# Substitutions in a minibinder against a Pediococcus helicase helix-turn-helix protein

The target was the Helicase Helix-turn-helix domain-containing protein from Pediococcus, possibly represented here by a single domain.

Target sequence: MMTKLEFSDFLLQFMSESDWRRSKVFFNNLIGRRTVSNLFWGAQYGLLPFFNLFKHLSATDFQKSLHALSQQGLILYQDNKVRLTKQGVKQKQIFTPIIALFKFKGIGLYTNIETVQSCIQLAVQITSEFAFQNNRYYPIQASGQIMNFCKKWFSQNKSRTLPQQLEKELSIFLAKLSDDDANAFANRFIGHENYGLTDQQIASALEISNFDWELKKLDLMTQFISWTQSDSDQAPLCAQLVAPWLKQTPVSMSSDLSYQLFLKYTNLDRVAQLRQVKLNTIKEHLLEAAILLPDFPFTQLLPASFPDKVLSYLNATPPQQWQFATVVQLDSKISFFEFRLLQIQRGPISYVD

Starting minibinder sequence: MQDLGDLDDEEQRKAIKEARRKFREAYERLRELKAEARSGSGDPEELIEEVKEILKEAKEYREENPGLPFLVRLQYPLVYIIAERVIRILRRRM

Backbone model:
Amino acid sequence: MMTKLEFSDFLLQFMSESDWRRSKVFFNNLIGRRTVSNLFWGAQYGLLPFFNLFKHLSATDFQKSLHALSQQGLILYQDNKVRLTKQGVKQKQIFTPIIALFKFKGIGLYTNIETVQSCIQLAVQITSEFAFQNNRYYPIQASGQIMNFCKKWFSQNKSRTLPQQLEKELSIFLAKLSDDDANAFANRFIGHENYGLTDQQIASALEISNFDWELKKLDLMTQFISWTQSDSDQAPLCAQLVAPWLKQTPVSMSSDLSYQLFLKYTNLDRVAQLRQVKLNTIKEHLLEAAILLPDFPFTQLLPASFPDKVLSYLNATPPQQWQFATVVQLDSKISFFEFRLLQIQRGPISYVD
Amino acid sequence: MQDLGDLDDEEQRKAIKEARRKFREAYERLRELKAEARSGSGDPEELIEEVKEILKEAKEYREENPGLPFLVRLQYPLVYIIAERVIRILRRRM
Repeated sequence: MMTKLEFSDFLLQFMSESDWRRSKVFFNNLIGRRTVSNLFWGAQYGLLPFFNLFKHLSATDFQKSLHALSQQGLILYQDNKVRLTKQGVKQKQIFTPIIALFKFKGIGLYTNIETVQSCIQLAVQITSEFAFQNNRYYPIQASGQIMNFCKKWFSQNKSRTLPQQLEKELSIFLAKLSDDDANAFANRFIGHENYGLTDQQIASALEISNFDWELKKLDLMTQFISWTQSDSDQAPLCAQLVAPWLKQTPVSMSSDLSYQLFLKYTNLDRVAQLRQVKLNTIKEHLLEAAILLPDFPFTQLLPASFPDKVLSYLNATPPQQWQFATVVQLDSKISFFEFRLLQIQRGPISYVD
Repeated sequence: MQDLGDLDDEEQRKAIKEARRKFREAYERLRELKAEARSGSGDPEELIEEVKEILKEAKEYREENPGLPFLVRLQYPLVYIIAERVIRILRRRM
């Protein structure tokens, strides 16, 4: 009986009945491994909305989930590749509507969501204890970087009205949520004589699986981050806690520098010279930008036309099934960089647009 | 009105625990009323009056106790949000 969403059911969402898919692509996207190959196939498999949202997923637990799915007859698992059985397709379809309700917007490409969670929880704890002049408490576990950041935030905002101001901001956000979600979000906080509810307690109260609650936590945090950025006038304290951890682009800092220089100079060799890196490194940076950004200027990097033999092959085959070896046999002048750019351009629309 | 800062530590802890319990009880009663509202049982007008009384008592309690920790005070918005939801469900039955 499949009444509650589990991690193994979640993995089925990224699998296909018709095509073998590489299991490492699932794992590497979920833990946030940002290589161009992982990002490209992550986009093809529909993984980018969930990028970096399961940073602490162990390879062991991931492999156990795949083996369990195989033992249940839901997937075929061979040579680090997976494919759905007919029974697996039916199981996938049960949870597709439930998972579709979560709108993560690719937040893991912009931040480590766990860092933002720790910052808001620690800031709330500090503020709560401050209101009672208590400096003898056990702070929640956080990195030294997060501890120093929250102490600076507190020092900059310290006043007799800080607790009331934070209460007001949080109340505004809670009012945007359903009653169940607001209750779950608020009762995670720890503070003066307030110990919060555990994840187990919240999942039990909501009558959902622990994994379903993990997805809901990520969704609520995504909504919180979005709210602080869109309504910063109503959330100056919370926005200060979020903004420093949030990138302005889904592209890595190094790749974004290369991309901005390319937009300015439109010459790969000049960008490589200015960045003092190899040309192939710039090409990798631009591929990341092409995967992740909706207005990438493909026409500035692709030739105006291709030989008819190449176009015939490309038009007859889905982009994810193109073989570079085949294309090179038809036109030896086409580089892998151009080939991959064509796949990105002709492939599924990026989730970031 | 009682200022929590005037209490010793043990009295303060008891006051905070009592306040948290009071809001929790209000919220849990509203959850029960939400289930009744969805099931179609009970008289909608009587249930709405009960919801309003629970909300009124929670609001008055919060106003009479401005010295409560803000995490305890934050329980009032949760009571308000669920109360409004229950009233909306009940009004659709009328």

All structures and binding outcomes below were predicted by computation, and none was measured.

1. The first variant changed Leu78 to Tyr in the binder's third helix, where the leucine lay against target Ala182, Asn183 and Ala186. In terms of predicted binding, this made the binder far inferior to the starting design. No reliable bound arrangement emerged, so the new contacts were unknown. The shallow helical patch formed by these residues may have been unable to accommodate a large, rigid ring.

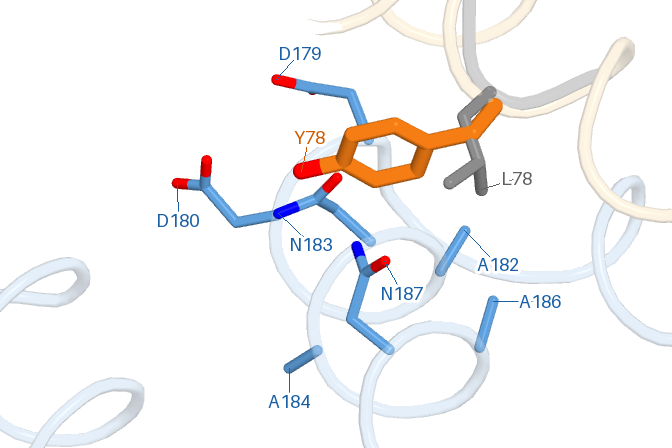
Leu78 to Tyr, overlaid on the earlier design's pose near target Ala182, Asn183 and Ala186, with the old side chain gray, the new one orange and target residues blue. The close-ups each come from a single predicted structure, whose polar contacts are dashed; the text goes by what most predictions agree on, which may be fewer bonds.

2. Arg31, in the binder's first helix, only grazed target Asp180 and Ala205. Changing Arg31 to Lys appeared unfavorable to predicted binding, and the starting design was kept. Lysine preserved the positive charge but brushed Ala205 alone. The lost contact had been marginal and did not readily explain the decline.

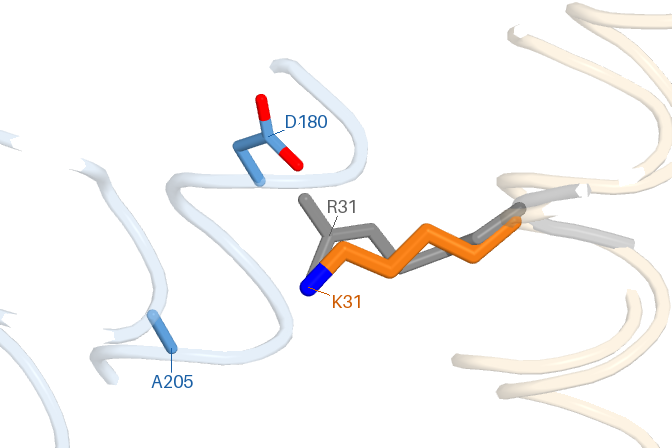
Arg31 to Lys, with target Asp180 and Ala205.

3. The next substitution, Arg31 to Tyr, placed an aromatic ring at the same position near target Asp180 and Ala205. This binder was predicted to underperform the starting design by a wide margin. It could not be placed on the target with confidence, perhaps because the ring fitted poorly where a flexible side chain could bend away.

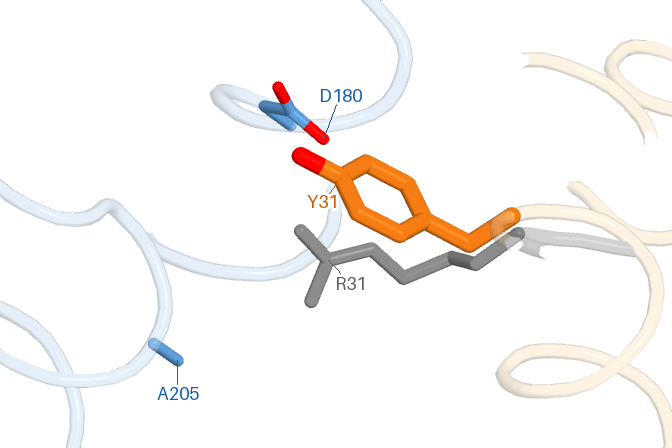
Arg31 to Tyr, with target Asp180 and Ala205.

4. Changing Ile81 to Lys altered a residue of the binder's third helix that rested on target Leu174, Ala175 and Asp179. The modelled binding was far inferior to that of the starting design. Lysine made only glancing contact with Ala175, while binder Leu78 lost target Ala186 and binder Arg62 lost its salt bridge to target Glu167. Binder Tyr27 gained a hydrogen bond and Arg31 a salt bridge, both to target Asp180, but these apparently could not replace the nonpolar packing.

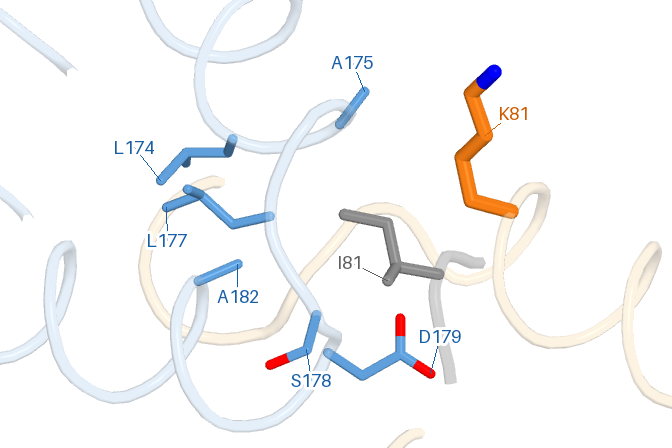
Ile81 to Lys, with target residues including Leu174, Ala175 and Asp179.

5. This variant combined Leu78 to Phe with Ile81 to Met. The original binder residues together covered target Leu174, Ala175, Asp179, Ala182, Asn183 and Ala186. The pair seemed highly unfavorable to predicted binding and was discarded. No dependable model of the complex was obtained. Both replacements were hydrophobic, suggesting that shape also mattered here, although their effects could not be separated.

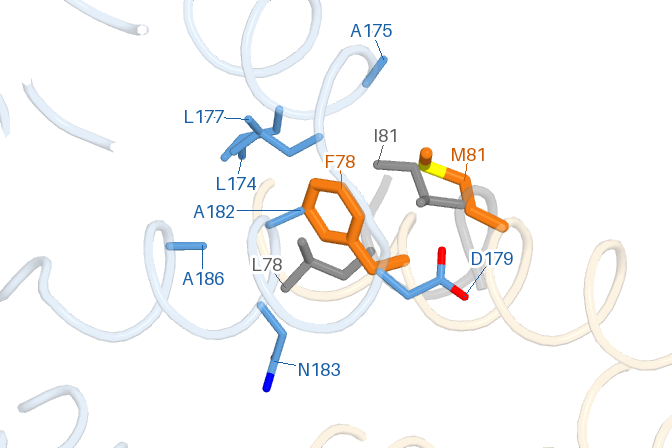
Leu78 to Phe and Ile81 to Met, with target residues including Leu174, Ala175, Ala182 and Ala186.

6. A change of Leu78 to Met alone put an unbranched side chain in place of the leucine on target Ala182, Asn183 and Ala186. The binder was predicted to fall far short of the starting design. Its position on the target was again uncertain. Because methionine is nonpolar and close to leucine in volume, the patch probably favored leucine's particular branched shape.

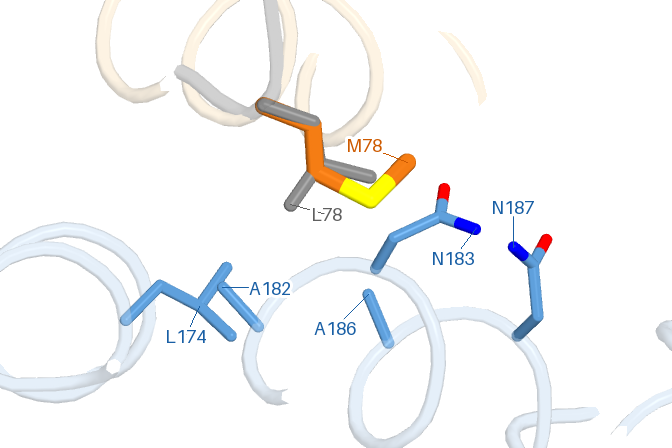
Leu78 to Met, with target residues including Ala182, Asn183 and Ala186.

7. Two substitutions were made together, Arg20 to Gln in the binder's first helix and Phe70 to Leu in its third. Arg20 had hydrogen-bonded to the backbone of target Glu193, and Phe70 had contacted target Val124, Thr127, Ser128, Pro163, Leu166 and Glu167. In predicted binding the variant was superior to the starting design, and it became the best design so far, carrying both substitutions forward. Gln20 kept the backbone hydrogen bond, whereas Leu70 packed only against Leu166 and Glu167. Binder Leu71 gained target Ile190, and binder Gln75 lost its hydrogen bond to target Asn187. The smaller leucine may have let the helix settle more comfortably, but neither substitution was tested alone.

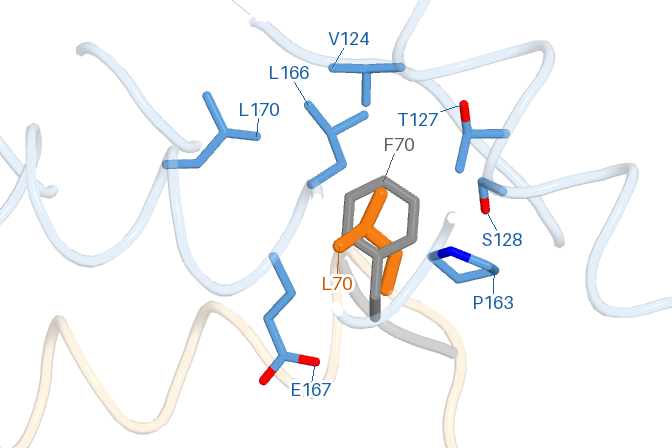
Phe70 to Leu, with target residues including Val124, Ser128, Leu166 and Glu167.

8. Changing Gly5 to His added a side chain in the binder's N-terminal loop, where glycine had made no consistent contact with the target. The substitution appeared favorable to predicted binding and was retained in the new best design so far. His5 packed against target Phe132, which binder Leu4, Gln12 and Pro69 had also contacted in the starting design. The imidazole ring probably helped to cover this aromatic side chain.

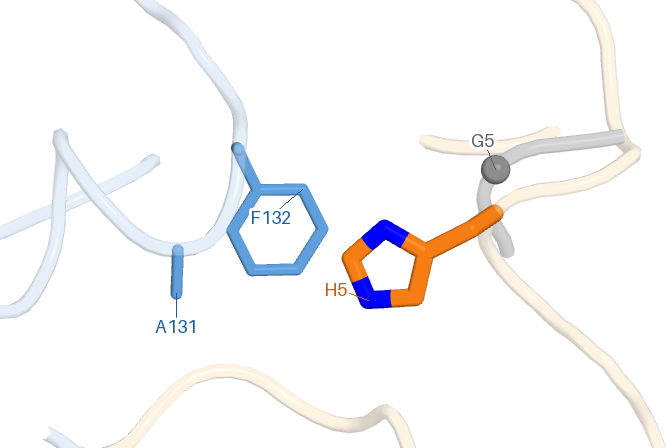
Gly5 to His, with target Ala131 and Phe132.

9. Binder Leu70, which sat against target Leu166 and Glu167, was next changed to Ser. This binder was expected to underperform the best design so far severely, and leucine was kept. Serine touched only target Pro163. Farther away, binder Leu78 lost target Ala186, Ile81 lost target Asp179, and Lys34 lost a salt bridge to target Asp180. New hydrogen bonds, from binder Gln12 to target His192 and from binder Arg85 to the backbone of target Ala175 and Leu177, did not compensate. Position 70 apparently needed enough nonpolar bulk to seat the whole helix.

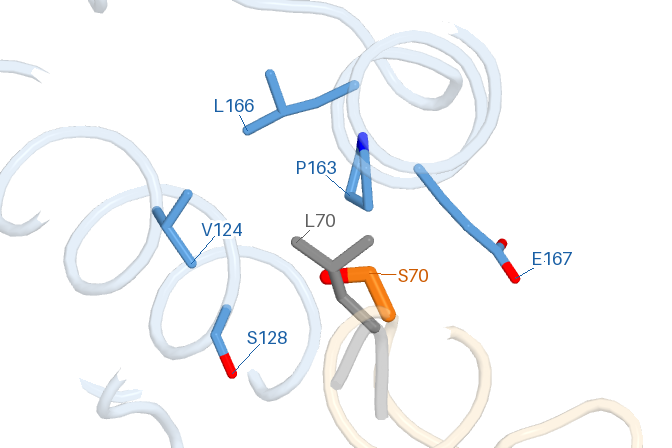
Leu70 to Ser, with target residues including Pro163, Leu166 and Glu167.

10. This variant paired Tyr27 to Phe, in the binder's first helix, with Leu78 to Val. Tyr27 had packed against target Asn183, and Leu78 against Ala182, Asn183 and Ala186. As modelled, the pair made the binder inferior to the best design so far, and neither was kept. Phe27 still met Asn183, but Val78 no longer reached Ala186. Binder Leu74 also lost target Ser171 and Lys34 its salt bridge to target Asp180, while Gln12 gained a hydrogen bond to target His192. Valine may have been too short, though removal of the tyrosine hydroxyl could also have contributed.

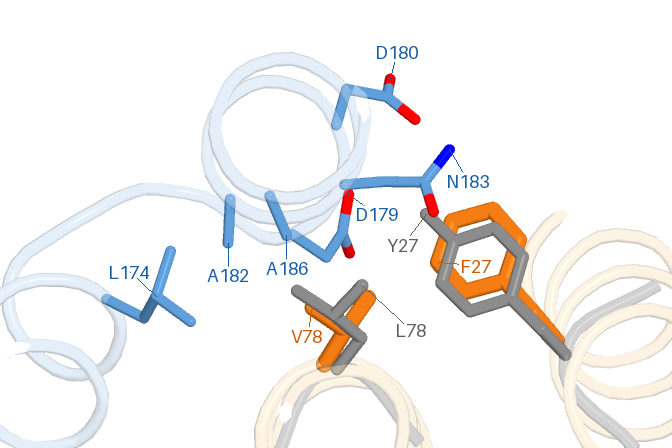
Tyr27 to Phe and Leu78 to Val, with target residues including Ala182, Asn183 and Ala186.

11. Arg85, in the binder's third helix, made only slight contact with target Asp179. Changing Arg85 to Lys seemed inconsequential for predicted binding, and the best design so far stood. Lysine touched Asp179 just as lightly, so this peripheral position probably accepted either basic residue.

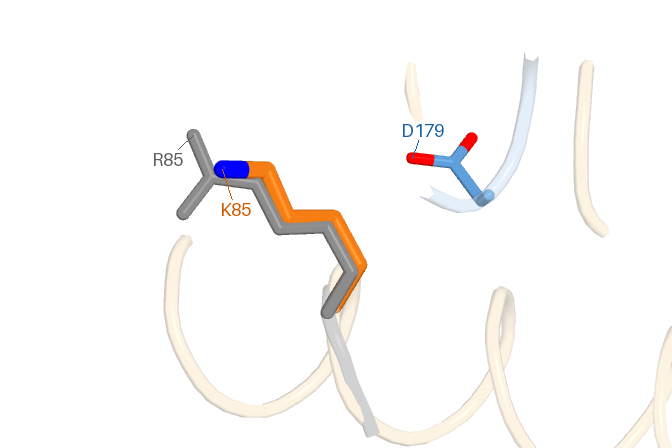
Arg85 to Lys, with target Asp179.

12. Leu74 to Met was combined with Leu78 to His. These leucines, a turn apart on the binder's third helix, had rested on target Leu170 and Ser171 and on Ala182, Asn183 and Ala186, respectively. The variant was predicted to bind far less well than the best design so far and was set aside. It yielded no trustworthy bound structure. A polar ring at position 78 was a plausible cause, given the earlier results there, but Met74 could not be excluded.

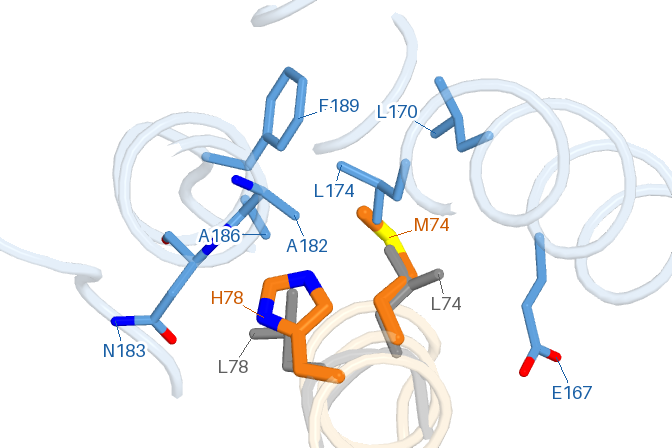
Leu74 to Met and Leu78 to His, with target residues including Leu170, Ala182, Asn183 and Ala186.

13. Changing Arg31 to Ile replaced a binder residue that by this stage formed a salt bridge with target Asp180. In terms of predicted binding, the variant was on par with the best design so far, which remained unchanged. Isoleucine made no persistent contact with the target, so the salt bridge appeared dispensable. The earlier declines with lysine and tyrosine, seen in the starting design, were thus unlikely to reflect a simple need for that interaction.

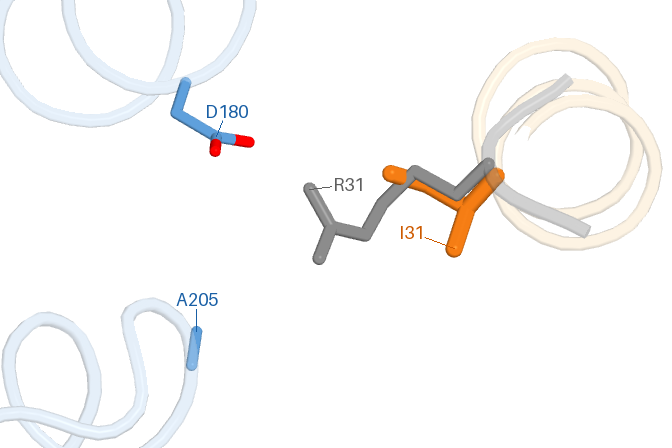
Arg31 to Ile, with target Asp180 and Ala205.

The best design overall was variant 8, which carried Gly5 to His, Arg20 to Gln and Phe70 to Leu. It had a confidently modelled interface and was predicted to bind far better than the starting design.

Final sequence: MQDLHDLDDEEQRKAIKEAQRKFREAYERLRELKAEARSGSGDPEELIEEVKEILKEAKEYREENPGLPLLVRLQYPLVYIIAERVIRILRRRM

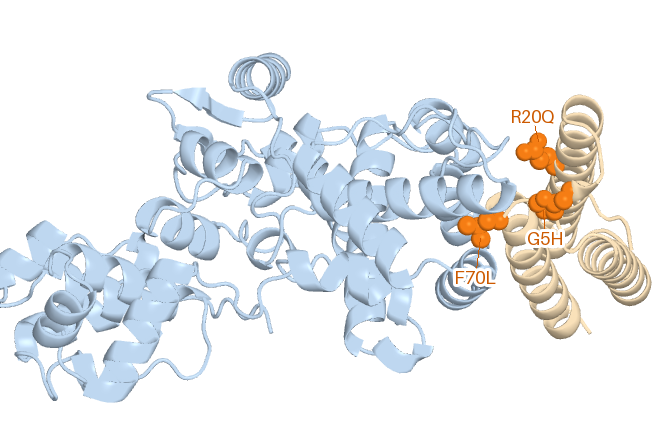
The final complex, with the target pale blue, the binder pale orange and side chains that differ from the start as orange spheres.

The predictions favored a binder whose third helix presented branched aliphatic side chains to the target: Leu70 on Leu166 and Glu167, Leu71 on Val124, Phe189 and Ile190, Leu74 on Leu170 and Ser171, Leu78 on Ala182, Asn183 and Ala186, and Ile81 on Leu174, Ala175 and Asp179. They also favored histidine over glycine at binder position 5, against target Phe132. Around this core, basic binder residues paired with target acids (Arg13 with Glu193, Lys34 with Asp179 and Asp180, and Arg62 and Arg73 with Glu167), although these residues were never varied. Glutamine sufficed at binder position 20 to hydrogen-bond to the target backbone, and position 85 accepted lysine. The predictions argued against replacing Leu78, even with methionine, and against serine at 70, lysine at 81, and lysine or tyrosine at 31, where isoleucine was tolerated. Where nonpolar packing was lost, added polar contacts did not restore predicted binding.